# Fitting a nanobody to an AraC family regulator

A surface that mixes greasy and polar side chains sets a binder two tasks: shielding the hydrophobic groups from water, and leaving the polar ones with hydrogen-bond partners. This largely helical site on an AraC family transcriptional regulator from Paenibacillus macquariensis poses both, with methionine, valine and phenylalanine lying among lysine, glutamine and arginine.

Target sequence, possibly one domain of the protein: TFANQDSNLVLQLLQEMDQQAGQMNRVVAIAQEFIMEHYNEDSTLGKVSGIVHLSEGYFSTLFSNAVGETFKEFVTKVRMKKAMESMKKEPYLKIYEIAERTGYASTEHFSRVFKKATGVSPNQFMRSVSK

Starting nanobody: QVQLVESGGGLVQAGGSLRLSCAASGRTSSIATMGWFRQAPGKEREFVAAILLKVGFTYYADSVKGRFTISRDNAKNTVYLQMNSLKPEDTAVYYCAAEEPTDDDDDDEPLEYWGQGTQVTVSS

Co-folded model of the target and the binder:
């Protein structure tokens, strides 16, 4: 059961992959840990592939096969989770501030991605958590 | 268009646990959020917990954080409220609620659906 979509779950997955042992699993585990720390930055795919000394294309394929979703999808999920956590924890933040903190230069782009991922607009979510 | 049915309420001693269920039927694809509210005698209805169905993100009232856990089973269109370390202050009628997404204009109120409620009584 995925009762908690925070960094603890991702860390548990990284630890389990390490326990199963394999150099390919280690590469993916490093990538997932890097994403948890750097999700809001530009060129995350380029940075991670550079760290593990693989081409972006090869790393992308490796990641998606091992994780079950694309690198971009995984980063987006992390960003949206962090956005929701920020809205809950700091309900006084403006939507543009949350977008910026989670790696989006355009508030409009953030809002579309947020609604697609979560099913509600950022404003509806903020009202719900601001009780 | 959406019906919500709660179950799992009852009498339990302080420190005990209960698990509430809420099954949704009807046009459930229109529902974005499900959650729980409660109303104790003589008090206003208060928020307890909610979950965004698409992503599983949860949030809780301060009074229940760390003791209650909301979860979902999308295949059954059901949400659950696991209530641990129950206190007499948790005694209330618990209502399941569901909410549709709103349009982005300022005068939108979300369409809401409510269950009939299930009694939870926590004795000393």
């Amino acid at each position: 059961t995925f009762a908690n979509q925070d960094s603890n779950l991702v860390l548990q997955l990284l630890q389990e992959m390490d326990q199963q042992a394999g150099q390919m699993n280690r590469v993916v585990a490093i990538a997932q840990e890097f994403i948890m720390e750097h999700y809001n930055e530009d060129s995350t795919l380029g940075k991670v592939s550079g760290i593990v000394h693989l081409s972006e294309g090869y790393f992308s394929t490796l990641f998606s096969n091992a994780v079950g979703e694309t690198f971009k999808e995984f980063v987006t999920k992390v960003r949206m989770k962090k956005a929701m956590e920020s809205m809950k924890k700091e309900p006084y933040l403006k939507i543009y501030e949350i977008a910026e903190r989670t790696g989006y230069a355009s508030t409009e782009h953030f809002s579309r991605v947020f609604k697609k991922a979560t099913g509600v607009s950022p404003n509806q979510f903020m009202r719900s958590v601001s009780k | 268009q959406v019906q919500l049915v709660e179950s799992g309420g009852g009498l339990v001693q302080a420190g005990g646990s209960l698990r509430l269920s809420c099954a949704a039927s009807g046009r459930t694809s229109s529902i974005a959020t499900m959650g729980w509210f409660r109303q104790a005698p003589g008090k206003e209805r208060e928020f307890v917990a909610a979950i965004l169905l698409k992503v599983g993100f949860t949030y809780y009232a301060d009074s229940v954080k760390g003791r209650f856990t909301i979860s979902r089973d999308n295949a059954k269109n059901t949400v659950y409220l696991q209530m641990n370390s129950l206190k007499p202050e948790d005694t209330a009628v618990y209502y399941c609620a569901a909410e549709e997404p709103t349009d982005d204009d300022d005068d939108d109120e979300p369409l809401e659906y409510w269950g009939q409620g299930t009694q939870v009584t926590v004795s000393s």

All structures and binding outcomes here come from computation, not from experiment. Residues are numbered sequentially along each chain, with no antibody numbering scheme.

At the start, the binder's CDR2 loop handles most of the packing. Its Leu52, Val55, Phe57 and Tyr59 cover a patch that includes target Met84, Lys88, Phe125 and Val129, while its Lys54 hydrogen-bonds to the backbone of target Lys116. In CDR3, binder Glu99, Glu100 and Thr102 hydrogen-bond to target Gln124.

## P110G

P110G leaves predicted binding essentially unchanged. Binder Pro110 only grazes target Gln124 and glycine makes no lasting contact, so there seems little to lose. The starting design is kept.

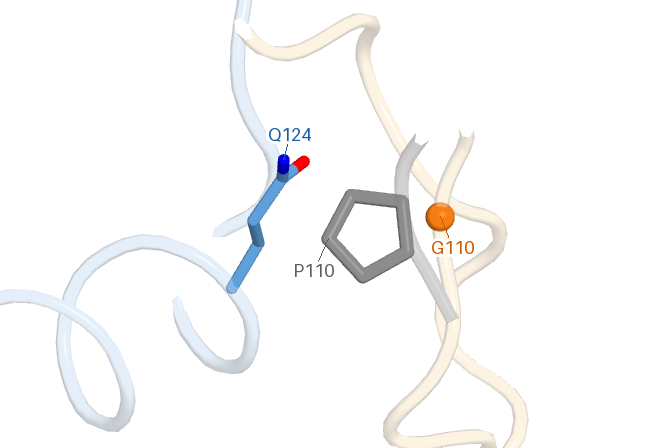
P110G near target Gln124, with the old side chain in gray, the new residue in orange and the target in blue. Here and below, any dashes link polar atoms that lie close in one sampled model; the text follows the consensus of the predictions, so the two can differ.

## G56S

With G56S, predicted binding is improved. Neither glycine nor serine at binder position 56 touches the target steadily, so contacts do not explain the gain. Serine allows fewer backbone conformations and may steady CDR2. This mutant becomes the best design so far.

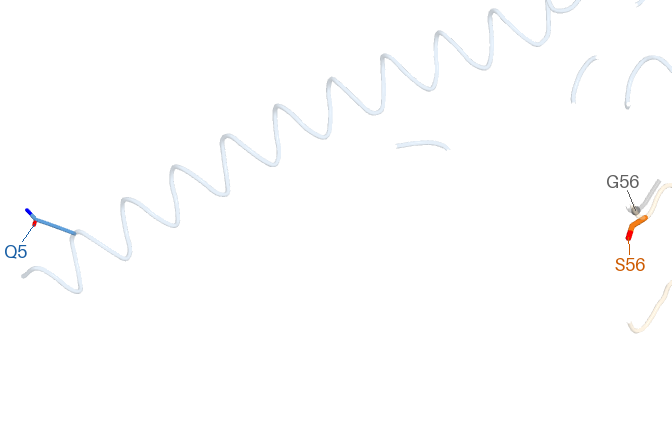
G56S, shown with target Gln5.

## F57I+E99F+T102E

The modelled interaction gets far weaker with F57I+E99F+T102E, and the mutant cannot be placed reliably. In the best design so far, binder Phe57 rests against target Met84, Glu85, Lys88 and Phe125, while binder Glu99 and Thr102 hydrogen-bond to target Gln124. Packing and polar contacts are altered together, so this mutant alone cannot assign blame.

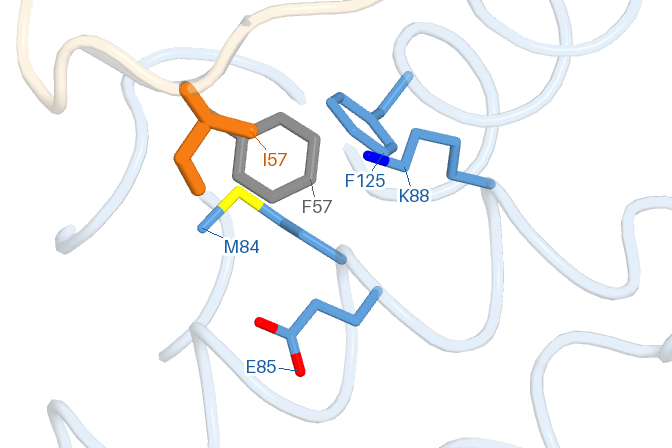
F57I, with the mutant laid onto the earlier design's pose, beside target Met84, Glu85, Lys88 and Phe125.

## F57H+P101T

F57H+P101T is expected to be a much weaker binder, and its binding geometry is uncertain. Histidine keeps a flat ring at binder position 57, but a smaller, more polar one that may suit target Met84 and Phe125 poorly. Binder Pro101 only brushes the target, though replacing it could also loosen CDR3.

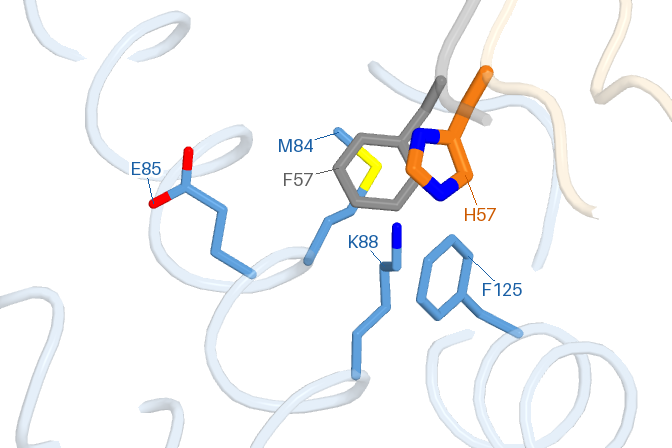
F57H among target Met84, Glu85, Lys88 and Phe125.

## L52F+T102S

Predicted binding stays about the same with L52F+T102S, which is not carried forward. Binder Leu52 lies against target Thr118, Val120 and Phe125; phenylalanine gives up target Thr118 but reaches Ser128 and Val129. Binder Ser102 keeps threonine's hydrogen bonds to target Gln124 but loses the backbone bond to target Lys115. The mutations may each be neutral, or may offset one another.

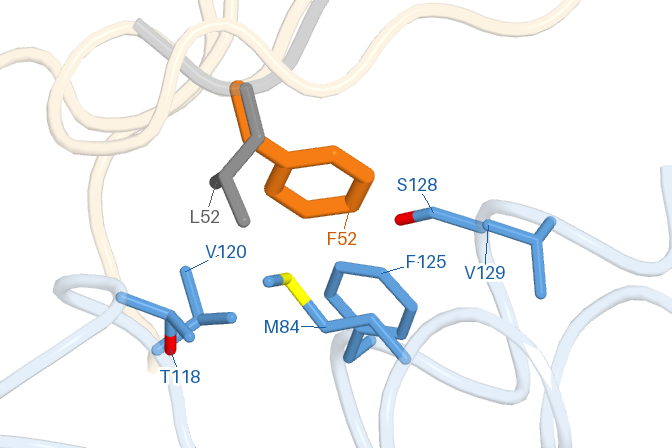
L52F with target Thr118, Val120, Phe125, Ser128 and Val129.

## F57I

On its own, F57I greatly reduces predicted binding and leaves no dependable model of the complex. Isoleucine is still hydrophobic, so greasiness is apparently not enough. Its branched side chain probably cannot match the reach and flat face that the ring offers target Met84, Lys88 and Phe125.

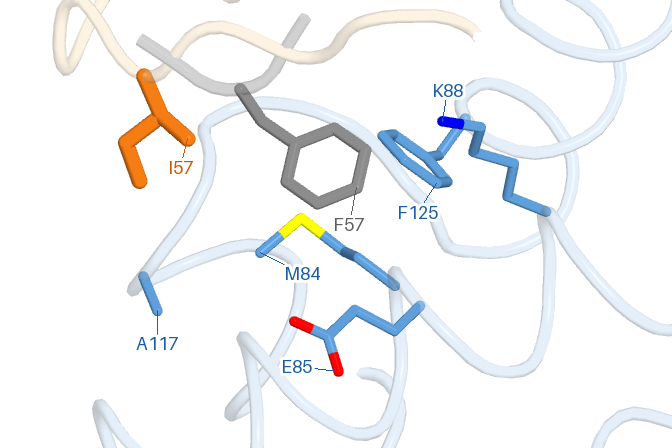
F57I beside target Met84, Glu85, Lys88, Ala117 and Phe125.

## L52Y+F57R+D104T

L52Y+F57R+D104T makes the modelled interaction much weaker, with no clear bound arrangement. Binder Leu52 and Phe57 both lean on target Phe125, and burying a hydroxyl or a charge there is likely to be costly. Binder Asp104 has only a glancing contact with target Ser121, making it a less obvious suspect.

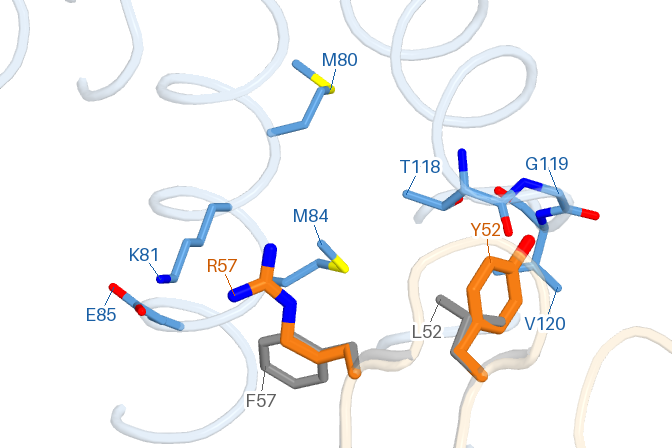
L52Y+F57R, with the mutant laid onto the earlier design's pose, near target Met84, Glu85, Thr118 and Val120.

## V55I+F57I+D104S

Predicted binding falls sharply for V55I+F57I+D104S, and the new contacts cannot be assigned. Binder Val55 and Phe57 share target Met84 as a packing partner in the best design so far. Since F57I alone produces a large loss, this mutant says little about the other two mutations.

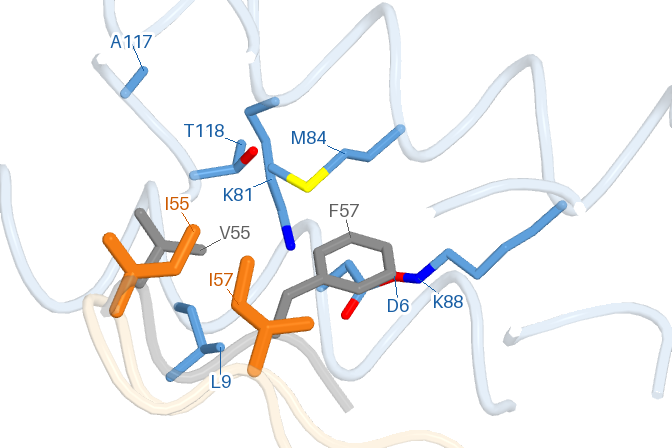
V55I+F57I near target Lys81, Met84, Lys88 and Thr118.

## A32W

The A32W mutant is expected to be a far weaker binder. Binder Ala32, in CDR1, lightly touches target Gly119 and Val120. Tryptophan probably cannot fit where a methyl group already meets this target loop, although there is no trustworthy structure of the mutant complex to confirm a clash.

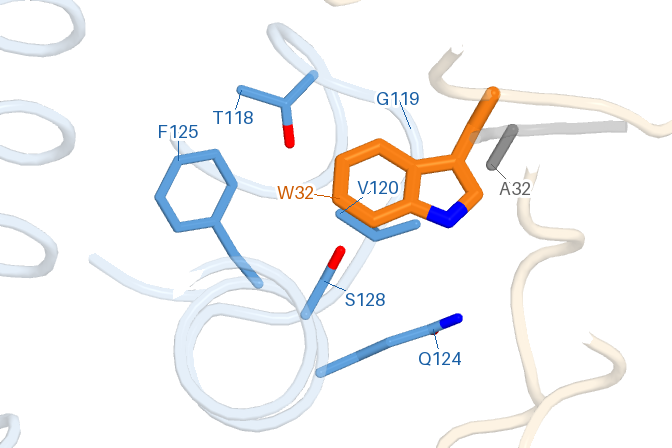
A32W with target Gly119, Val120, Gln124 and Phe125.

## F57V

F57V weakens the modelled interaction severely, and the nanobody finds no well-defined placement. Valine is branched like isoleucine and smaller still, so it presumably leaves bare much of the surface that binder Phe57 covers on target Met84 and Phe125.

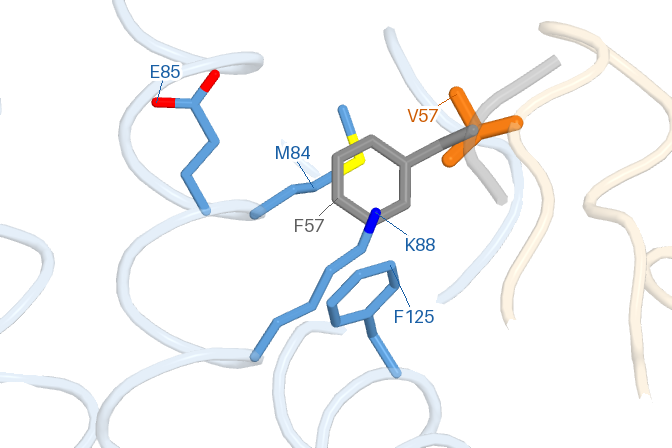
F57V facing target Met84, Glu85, Lys88 and Phe125.

## D104R

After D104R, predicted binding is effectively unchanged. The binder trades a faint contact with target Ser121 for a faint one with target Lys115. Tolerance of a charge reversal suggests that this position is largely exposed to solvent. The best design so far still carries only G56S.

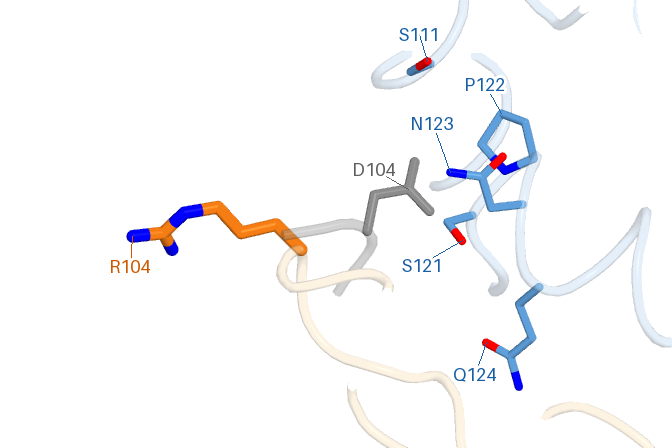
D104R near target Ser121, Pro122, Asn123 and Gln124.

## L52S+T58D+T102H

L52S+T58D+T102H brings a large reduction in predicted binding, with no reliable complex. Serine at binder position 52 is probably too small and polar to replace leucine against target Val120 and Phe125. The binder also gains a charge at position 58, near target Lys88, and loses the Thr102 hydroxyl that bonds to target Gln124. These effects cannot be separated.

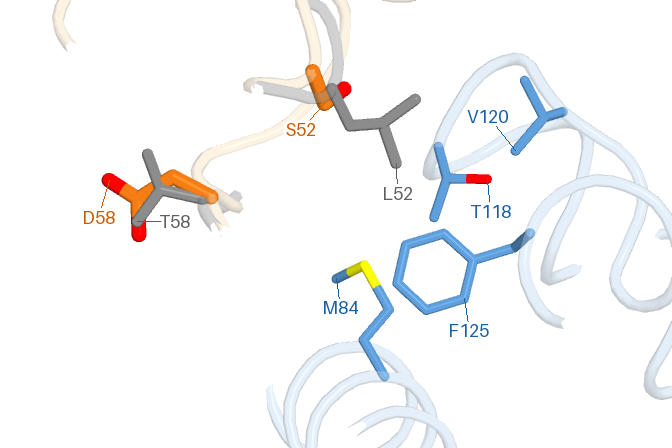
L52S+T58D, with the mutant laid onto the earlier design's pose, beside target Met84, Thr118, Val120 and Phe125.

## L52F+T102Y

The modelled interaction gets stronger with L52F+T102Y, now the best design so far. Binder Phe52 again spans target Val120, Phe125, Ser128 and Val129. Binder Tyr102 loses threonine's bond to target Lys115 and its side-chain bond to target Gln124, but keeps the backbone bond to the latter. It also lies along target Gln124 and Arg127 and hydrogen-bonds to the arginine. Nearby, binder Asp104 gains a hydrogen bond to target Asn123.

This mutant differs from L52F+T102S only at position 102, so tyrosine makes the difference between them, plausibly by supplying both a packing surface and a far-reaching hydroxyl. Whether it needs Phe52 alongside is untested.

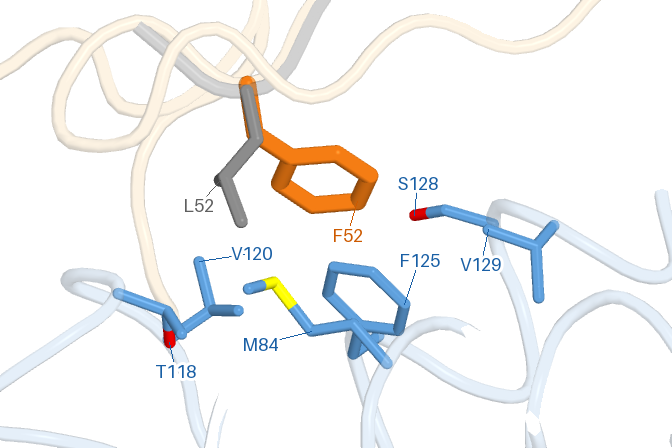
L52F against target Val120, Phe125, Ser128 and Val129.

## T33I+P110G+L111Y

T33I+P110G+L111Y is expected to be a stronger binder, and all three mutations are carried forward. Binder Thr33 has no stable target contact, whereas isoleucine settles against target Val120. Binder positions 110 and 111 make no steady contact before or after. Added hydrophobic packing is the simplest explanation, but an effect on CDR3 shape cannot be excluded.

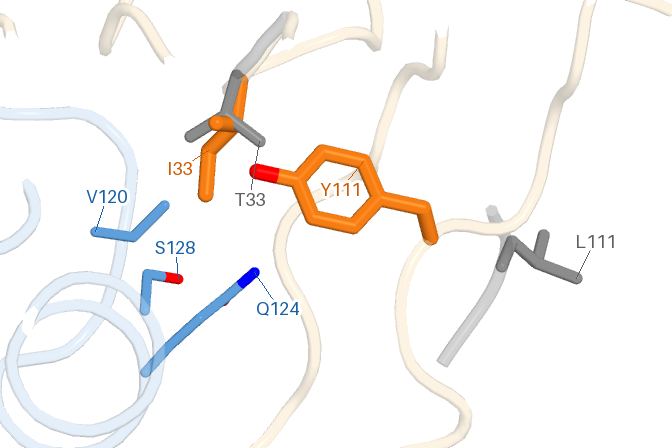
T33I+L111Y with target Val120, Gln124 and Ser128.

## V55Y+D108T

Predicted binding is greatly reduced by V55Y+D108T, and the mutant's position on the target is uncertain. Binder Val55 nestles against target Met84 and Thr118, where tyrosine may be too bulky. Binder Asp108 only skims target Arg127, though losing its charge could also remove some attraction.

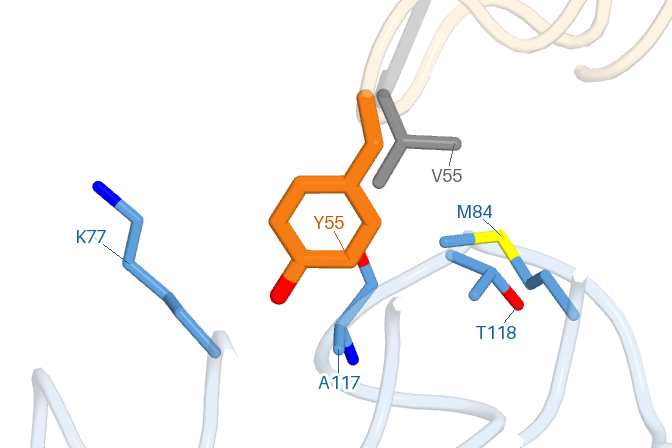
V55Y, with the mutant laid onto the earlier design's pose, near target Lys77, Met84, Ala117 and Thr118.

## A32S+Y59K+E100K

With A32S+Y59K+E100K, the modelled interaction becomes far weaker and no convincing complex emerges. In the best design so far, binder Tyr59 rests on target Lys88 and Val129 and hydrogen-bonds to the valine's backbone, while the backbone of binder Glu100 bonds to target Gln124. Losing the ring and adding positive charge near a lysine-rich surface could both hurt, as could a polar binder Ser32 beside target Val120.

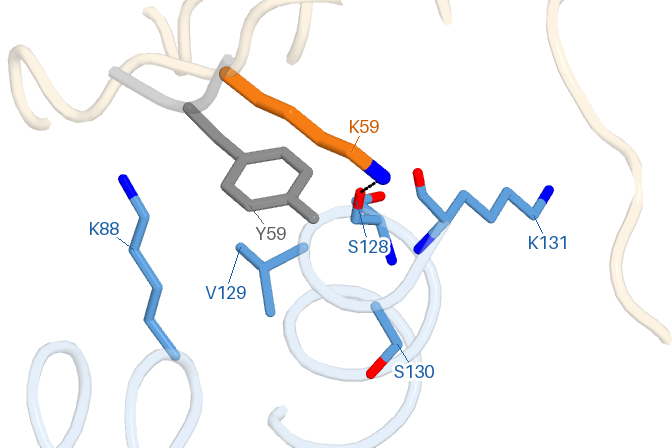
Y59K beside target Lys88, Ser128, Val129, Ser130 and Lys131.

## The final design

The best design overall carries T33I+L52F+G56S+T102Y+P110G+L111Y, and its predicted binding is greatly improved over the start.

Final sequence: QVQLVESGGGLVQAGGSLRLSCAASGRTSSIAIMGWFRQAPGKEREFVAAIFLKVSFTYYADSVKGRFTISRDNAKNTVYLQMNSLKPEDTAVYYCAAEEPYDDDDDDEGYEYWGQGTQVTVSS

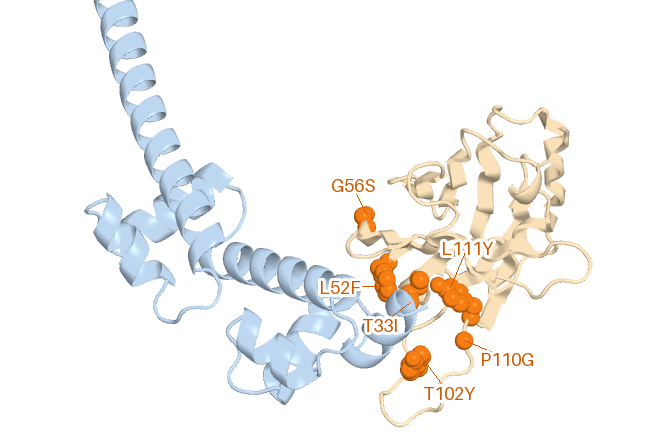
The final complex, with the target in pale blue, the binder in pale orange and side chains that differ from the start as orange spheres.

## What this target wants

The predictions favor an aromatic CDR2 face over target Met84, Lys88, Phe125 and Val129. Binder Phe57 has the clearest support, since every mutant that replaces it fares far worse. Around it, the favored binders have leucine or phenylalanine at 52, a compact valine at 55 and tyrosine at 59, with Ile33 extending the packing to target Val120. Evidence for these neighbors comes from combined mutations. Binder Ser56 helps without a steady contact.

On the polar side, the predictions favor keeping backbone hydrogen bonds from binder positions 100 and 102 to target Gln124, with a tyrosine at 102 reaching target Arg127. They argue against branched aliphatic residues at binder position 57 and tryptophan at 32. More tentatively, they disfavor polar or charged residues at 57, a small polar residue at 52, bulk at 55 and lysines at 59 and 100.